Redesigning a small binder for the polymerase subunit RPABC3, one change at a time

Our target is RPABC3, from the fungal class Agaricomycetes, a small subunit shared by RNA polymerases I, II and III. The chain we work with may be only one domain of it.

Here is the target sequence: MASNSSNVIFDDIFTISDIDKEGKKFDRVSRLYAHSKNYDMDLTLDYNVELYPLQQDQSFALALASSLARGPPTAGGDDDKDNDVWRPDGKGRRGLEEDYEYVMYGKVYRFDGGAAEIVTAYASFGGLLMSLTGSFRHMTGIVLGDPVYILLRK

The site combines several surfaces. There is a strand running from E101 to Y105, whose backbone can pair with a strand from a binder. Beside it is a loop carrying K25, F26, D27 and R28, which offers both an aromatic ring and positive charge. Another loop brings W86, R87 and P88, and a further stretch runs through F125, G126 and L128.

The binder is a 77-residue miniprotein, and this is where it starts: MSENEDYYEFFLVENPEGSYEYTIRKTENGKFRVAKQTLQSREYLESAEFDTLEEALKYIKEKYGLDPEDAGILYVR

The two are predicted to dock like this:
């Protein structure tokens, strides 16, 4: 079994074209606009710029994951759910987040396009919003209503 | 992985009254501080400190209705 791919549902490298181009409403939150290197995806993402500064023209790796666990889901299913929750006191399971610099948890709340060639998935991470637009063939693991982790590193 | 225990569990809630940041942060004294702020200010609107993470989680849930599943930022390194 490959050790790193079953819980990662999307990954690519994005280059930031703009930050806050429509104005800035909040001091600690910025909106980035980016385009991906491999799958030709367009991204908008709200992020905490105070904690994780990013700049125009900077590239970063982005992964979306269904779980922070490194391997396939255990046979136990729901009984491992509490063990997947990250904890600031260090008592939770260590996983994919160890390879990244900035991690958010949220939910896919909208998926536009249906059967269209180009679709858009939307996720909310505690109110910080993502949109990801591109070919559905690269986004088949993104499911409306599912929890999702977003993981960034430069 | 850093050994730094100085990190955030960041909750961002959008509602008609405005957008707020709620955090649980380990303090230098080894306590856990729950704080509410607007996104435009470093000043705490409300804060309280607890001896354990479990107490802080209970407080944030009881006072603000927030669970770890609602966290926006889980980890920054």
């Amino acid at each position: 079994m490959a050790s790193n791919s079953s819980n990662v549902i999307f990954d690519d490298i994005f280059t930031i074209s703009d930050i806050d181009k429509e104005g800035k409403k909040f001091d600690r939150v910025s909106r980035l606009y980016a385009h991906s290197k491999n799958y030709d995806m367009d991204l908008t993402l709200d992020y905490n710029v105070e904690l994780y500064p990013l700049q125009q023209d900077q590239s970063f790796a982005l992964a979306l994951a269904s779980s922070l666990a490194r391997g396939p889901p255990t046979a136990g299913g729901d009984d491992d759910k509490d063990n997947d929750v990250w904890r600031p006191d260090g008592k939770g399971r260590r996983g994919l987040e160890e390879d990244y610099e900035y991690v958010m948890y949220g939910k896919v709340y909208r998926f536009d396009g249906g059967a269209a060639e180009i679709v858009t998935a939307y996720a909310s991470f505690g109110g910080l919003l993502m949109s990801l637009t591109g070919s559905f063939r690269h986004m088949t693991g993104i499911v409306l209503g599912d929890p999702v982790y977003i993981l960034l590193r430069k | 992985m850093s050994e730094n225990e100085d990190y955030y569990e960041f909750f961002l809630v959008e509602n008609p009254e405005g957008s707020y940041e709620y955090t649980i942060r380990k303090t230098e004294n080894g306590k856990f501080r729950v704080a509410k702020q607007t996104l435009q200010s470093r000043e705490y609107l409300e804060s309280a400190e607890f001896d354990t993470l479990e107490e802080a989680l209970k407080y944030i849930k009881e006072k603000y209705g927030l669970d770890p599943e609602d966290a926006g930022i889980l980890y920054v390194r």

Everything I show you, poses and outcomes alike, is computed by a structure prediction model; nothing has been measured at the bench. In the starting model, the binder's strand 5, around L74 to V76, pairs with the target strand, while its E21 forms a salt bridge with the target's R28. Each mutant carries one change to the running best. Try guessing each outcome before I give it.

We begin in strand 5 with Y75V. Y75 lies against the target's W86 and V103, and its backbone bonds to V103's backbone. If Y75V is applied to the binder, binding is predicted to stay flat, so the starting design remains the running best. V75 keeps both neighbors and the backbone bond, though R77 loses a hydrogen bond to E98 elsewhere. Probably a smaller hydrophobic side chain is enough here.

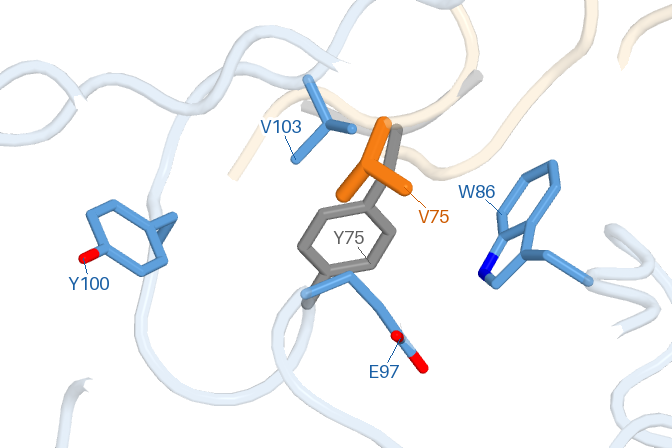
Close-up of Y75V, with the old side chain in gray, the new one in orange and the target's W86, E97, Y100 and V103 in blue. Here and below, any dashes link polar atoms that lie close in one sampled model; the text goes by what most predictions agree on, which may be fewer bonds.

Next is L12D, in strand 1. L12 pairs backbone to backbone with the target's G126. L12D: a worse binder, by prediction, and we set it aside. The model finds no placement for this mutant that it trusts, so there are no new contacts to read. The backbone bond doesn't strictly need leucine, so the likelier problem is a negative charge replacing a greasy side chain.

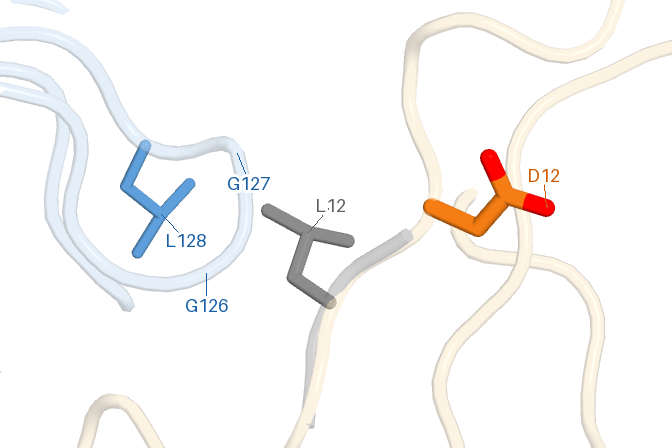
Close-up of L12D, laid onto the earlier design's pose, with the target's G126, G127 and L128.

Now L39F, in the loop after strand 3. L39 rests against the target's F26. Binder with L39F — a comparable hit to the running best, as modelled, so L39 stays. F39 still covers F26 and also reaches V29. Both side chains are hydrophobic, which probably explains why the swap is tolerated.

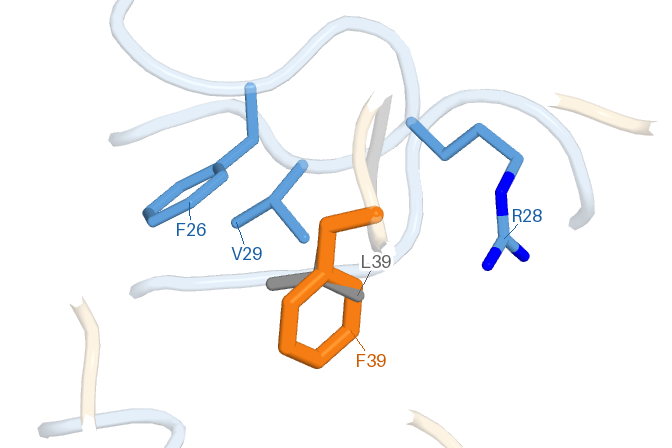
Close-up of L39F, with the target's F26, R28 and V29.

Back to strand 1 for Y8K. Y8 makes only a light contact with the target's W86. If Y8K is applied, predicted binding goes down, and the change is dropped. Again the model offers no reliable pose. Lysine gives up an aromatic ring for a positive charge, and that loss is a plausible cause.

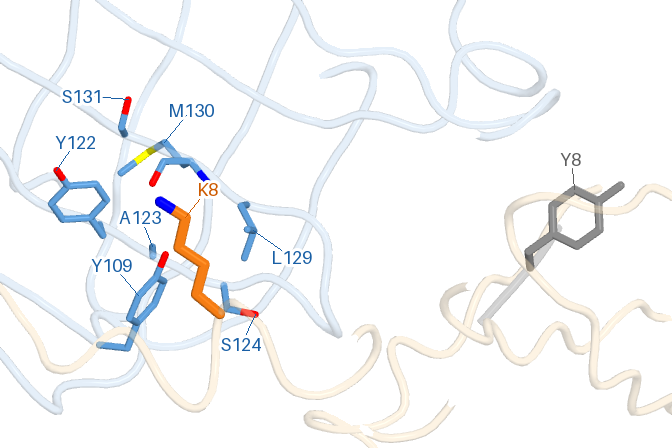
Close-up of Y8K, laid onto the earlier design's pose, with the target's Y109, Y122, A123, S124, L129, M130 and S131.

The next mutant is Q40Y, one loop position along from L39. Q40's side chain hydrogen-bonds to the backbone of the target's K25 and lies on F26. Q40Y: no change in predicted binding, and the running best keeps Q40. Y40 stays on F26 but loses the bond to K25. Perhaps ring-on-ring contact makes up for the missing hydrogen bond.

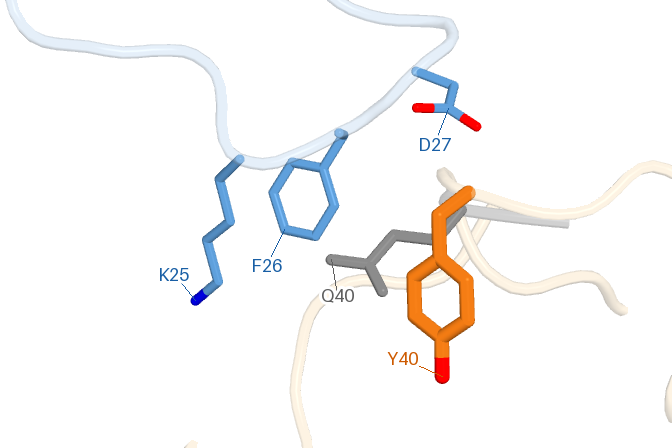
Close-up of Q40Y, with the target's K25, F26 and D27.

F10E puts an acid in strand 1, where F10 has no lasting contact with the target. Binder with F10E — a weaker hit than the running best, the model expects, and we don't keep it. No dependable pose comes back. The old contacts can't explain the drop; a charge may simply be unwelcome at this position.

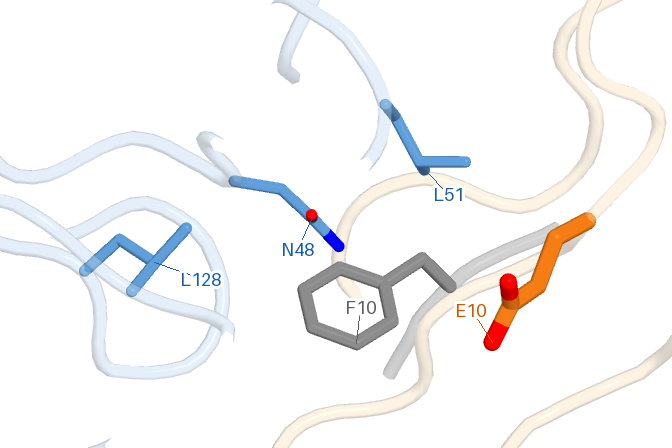
Close-up of F10E, laid onto the earlier design's pose, with the target's N48, L51 and L128.

We return to position 75 with Y75Q. As before, Y75 sits by the target's W86 and V103 and shares a backbone bond with V103. If we apply Y75Q, binding is predicted to stay flat, and Y75 remains. Q75 gives up W86 but keeps V103 and its backbone bond, touches E97, and hydrogen-bonds to the backbones of E97 and Y100. R77 loses its bond to E98. The new polar bonds may offset the lost aromatic contact.

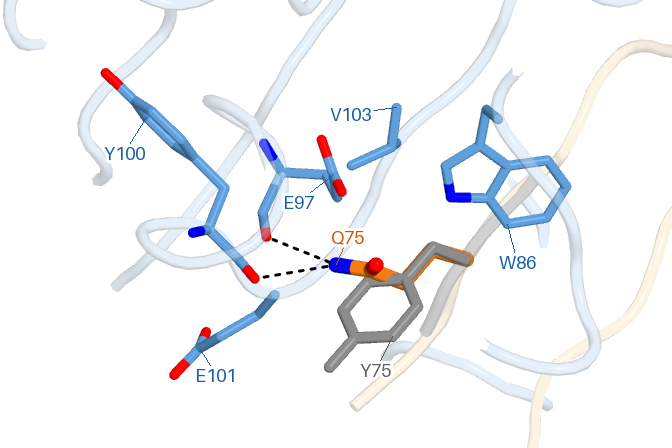
Close-up of Y75Q, with the target's W86, E97, Y100, E101 and V103.

A71Y enlarges a loop residue just before strand 5. A71 only brushes the target's Y105 and G126. A71Y: no change in binding, by prediction, so A71 carries on. Y71 lies against G106 and G126, and E21 picks up a hydrogen bond to N48. There is evidently room for the ring, but the added contact brings no predicted gain.

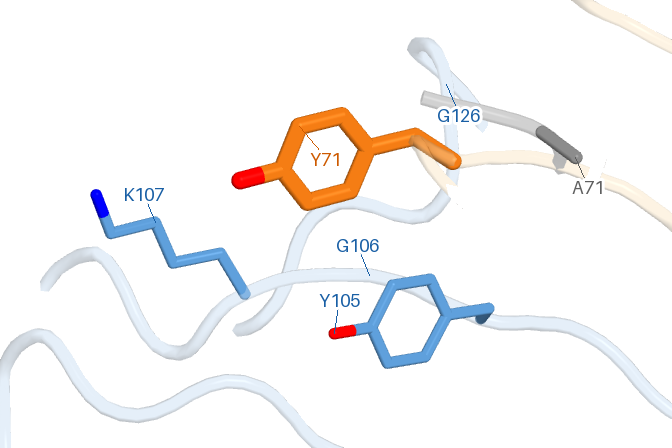
Close-up of A71Y, with the target's Y105, G106, K107 and G126.

Y7Q is in strand 1, where Y7 lightly meets the target's W86 and P88. Binder with Y7Q — a weaker hit than the running best, in the prediction, and it goes no further. The pose can't be trusted in detail. Glutamine lacks the ring that would suit a tryptophan and a proline, which is a reasonable guess at the cause.

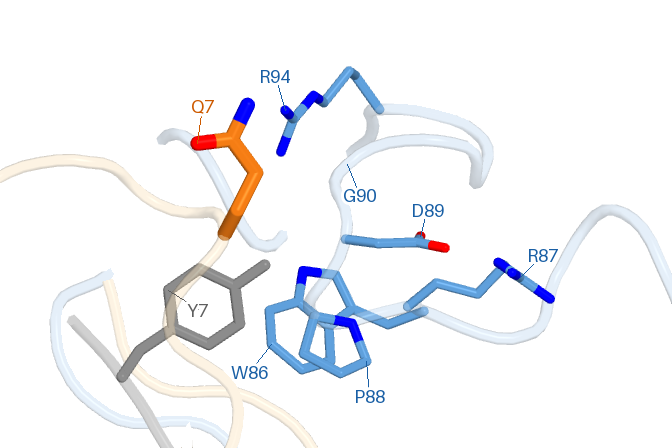
Close-up of Y7Q, laid onto the earlier design's pose, with the target's W86, R87, P88, D89, G90 and R94.

With F10R we revisit position 10 using the opposite charge. F10 itself still has no settled partner on the target. If F10R is applied, binding is predicted to go down, and F10 stays. Once more there is no pose to lean on. Acid and base both fail to help here, so the sign of the charge is unlikely to be the issue; losing the hydrophobic ring is the better guess.

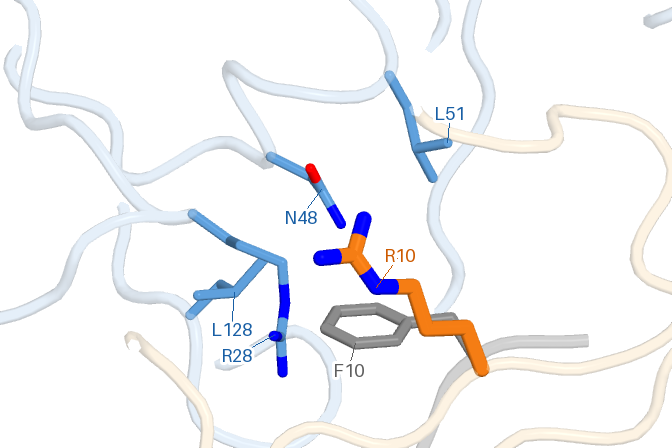
Close-up of F10R, laid onto the earlier design's pose, with the target's R28, N48, L51 and L128.

V76R is near the end of strand 5. V76 nestles against the target's L51 and Y102. V76R: a worse binder, as computed, so V76 is retained. The model can't place this interface with confidence. A long, charged arginine is a poor substitute for valine beside leucine and tyrosine, and that probably matters.

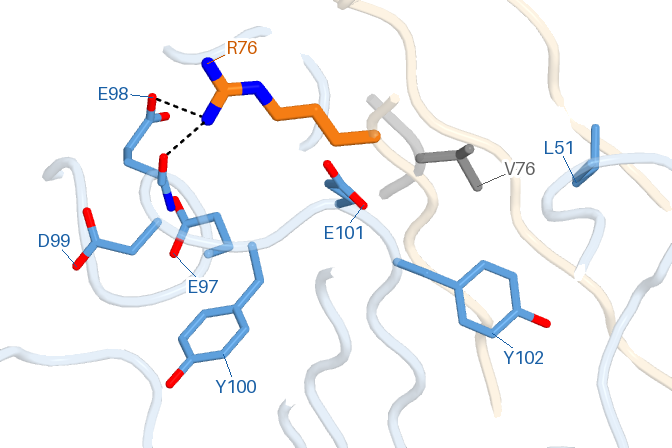
Close-up of V76R, with the target's L51, E97, E98, D99, Y100, E101 and Y102.

E21W is in strand 2 and removes that salt bridge between E21 and the target's R28. Binder with E21W — a comparable hit to the running best, according to the model, and E21 stays in place. W21 covers R28, V29 and N48 instead. Broad aromatic contact seems able to stand in for the charge pair.

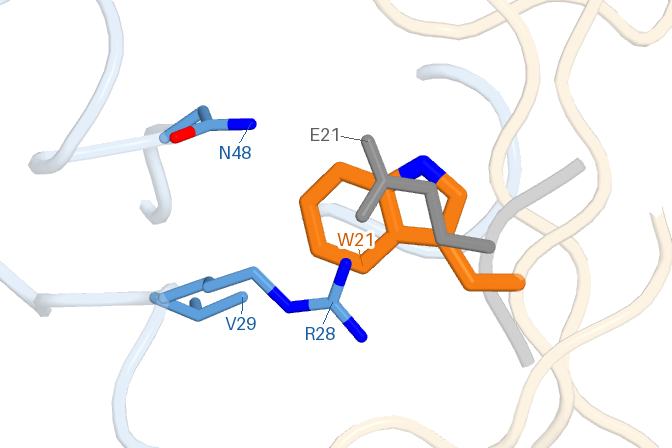
Close-up of E21W, with the target's R28, V29 and N48.

Strand 1 again, with E9L. E9 has no steady partner on the target. If E9L is applied to the binder, binding is predicted to go up, and by a large margin, so this mutant becomes the running best. L9 now rests on W86, and the whole pose shifts. F10 gains F125, G126 and L128, while Q40 loses its bond to K25, L53 leaves D89 and E54 loses its salt bridge with R87. Trading a charge for a greasy side chain beside tryptophan is the likely benefit.

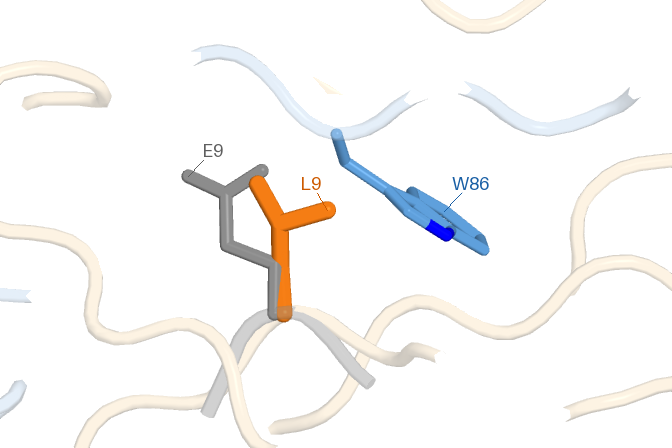
Close-up of E9L, with the old binder laid onto the new pose and the target's W86.

From here every mutant carries L9. Q37Y changes strand 3, where Q37 just grazes the target's R28. Q37Y: a far worse binder, the model predicts, and we return to Q37. Y37 finds no steady contact, and the pose moves. G72 and I73 gain contacts around the target strand, but L9 loses W86 and F10 loses F125 and G126. The bulkier ring may disturb the binder's placement.

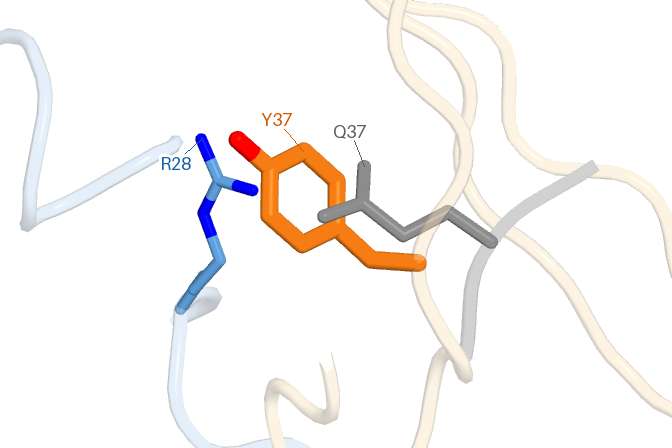
Close-up of Q37Y, with the target's R28.

R25Y is in strand 2, with R25 lightly touching the target's W86. Binder with R25Y — a much weaker hit than the running best, as predicted, so R25 is kept. Y25 has no lasting contact of its own. Y75 gains W86, but L9 and L53 both lose it, and the binder's K26 leaves P88. An extra aromatic ring near W86 doesn't replace those contacts.

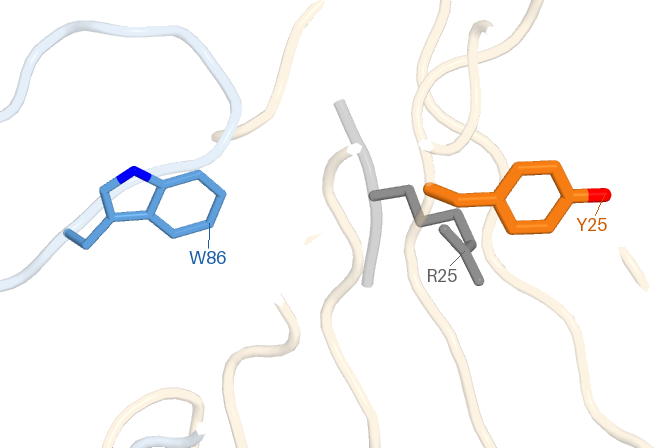
Close-up of R25Y, with the target's W86.

E14I is toward the end of strand 1. In the running best, E14 makes a salt bridge with the target's K25 and lies on F26. If this change is applied, predicted binding goes down sharply, and E14 stays. I14 holds neither contact, and K26 again loses P88. Isoleucine has no charge to offer a lysine, which fits the result.

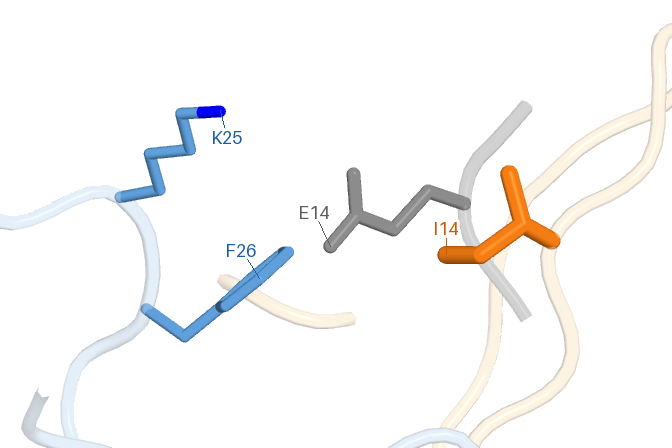
Close-up of E14I, with the target's K25 and F26.

S19Y, in strand 2, swaps a small residue for a large one. S19 sits against the target's F26. S19Y: a far worse binder, by prediction, and it isn't carried forward. Y19 still touches F26, yet F10 loses F125 and G126, and L12 loses L128. The local contact survives, so the added bulk may be costing contacts elsewhere.

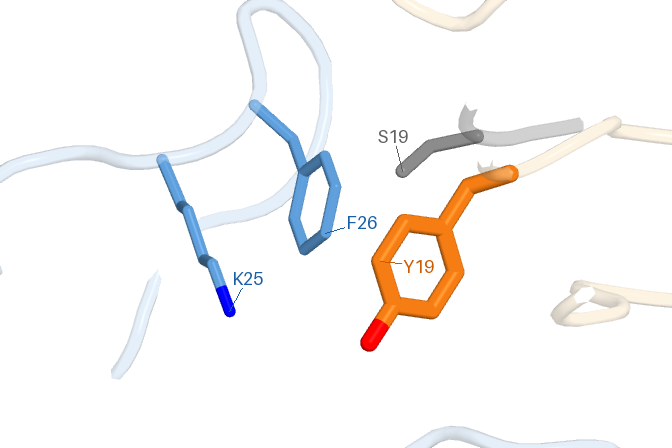
Close-up of S19Y, with the target's K25 and F26.

I60V is in helix 1, away from the interface, and I60 has no steady contact with the target. Binder with I60V — a stronger hit than the running best, the model suggests, so it becomes the new running best. V60 doesn't reach the target either. Q40 regains its bond to K25's backbone, while K26 loses P88. Those contacts don't clearly explain the gain, and I'd leave the reason open.

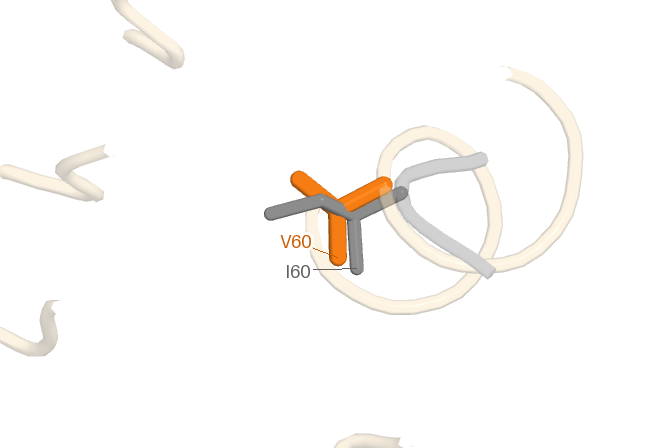
Close-up of I60V, where no target residue is close enough to be drawn.

That gives us the overall best design, the start plus E9L and I60V, predicted to be far better than where we began: MSENEDYYLFFLVENPEGSYEYTIRKTENGKFRVAKQTLQSREYLESAEFDTLEEALKYVKEKYGLDPEDAGILYVR

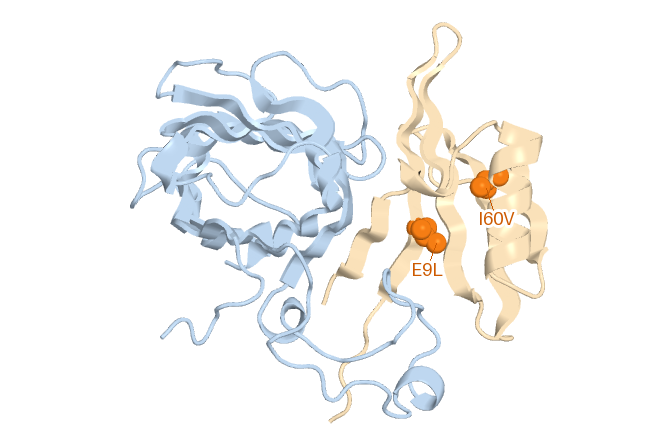
The whole final complex, with the target in pale blue, the binder in pale orange, and the side chains that differ from the start as orange spheres.

So what does this target want from a binder? The predictions favor a hydrophobic face on strand 1. Leucine at 9 is the clearest gain, and phenylalanine at 10 is favored over either charge. Keep leucine at 12, and aromatic residues at 7 and 8, rather than the polar or charged replacements tried. In strand 5, position 76 favors valine over arginine, next to the target's L51 and Y102. Position 75 is forgiving: tyrosine, valine and glutamine come out level, and all keep the backbone bond to V103.

Around the target's K25, F26 and R28, the predictions favor an acid at 14 and a small residue at 19. Position 21 accepts either an acid or tryptophan, 39 takes leucine or phenylalanine, and 40 takes glutamine or tyrosine. That tolerance, like the tolerance at 71 and 75, was seen only before E9L moved the pose, so it may not carry over. At 25 and 37, the model favors keeping arginine and glutamine over tyrosine. Valine at 60 is worth keeping, though its benefit is unexplained.

Above all, the predictions advise against putting charge into the hydrophobic positions of strand 1, or adding bulky rings where they may cost contacts elsewhere.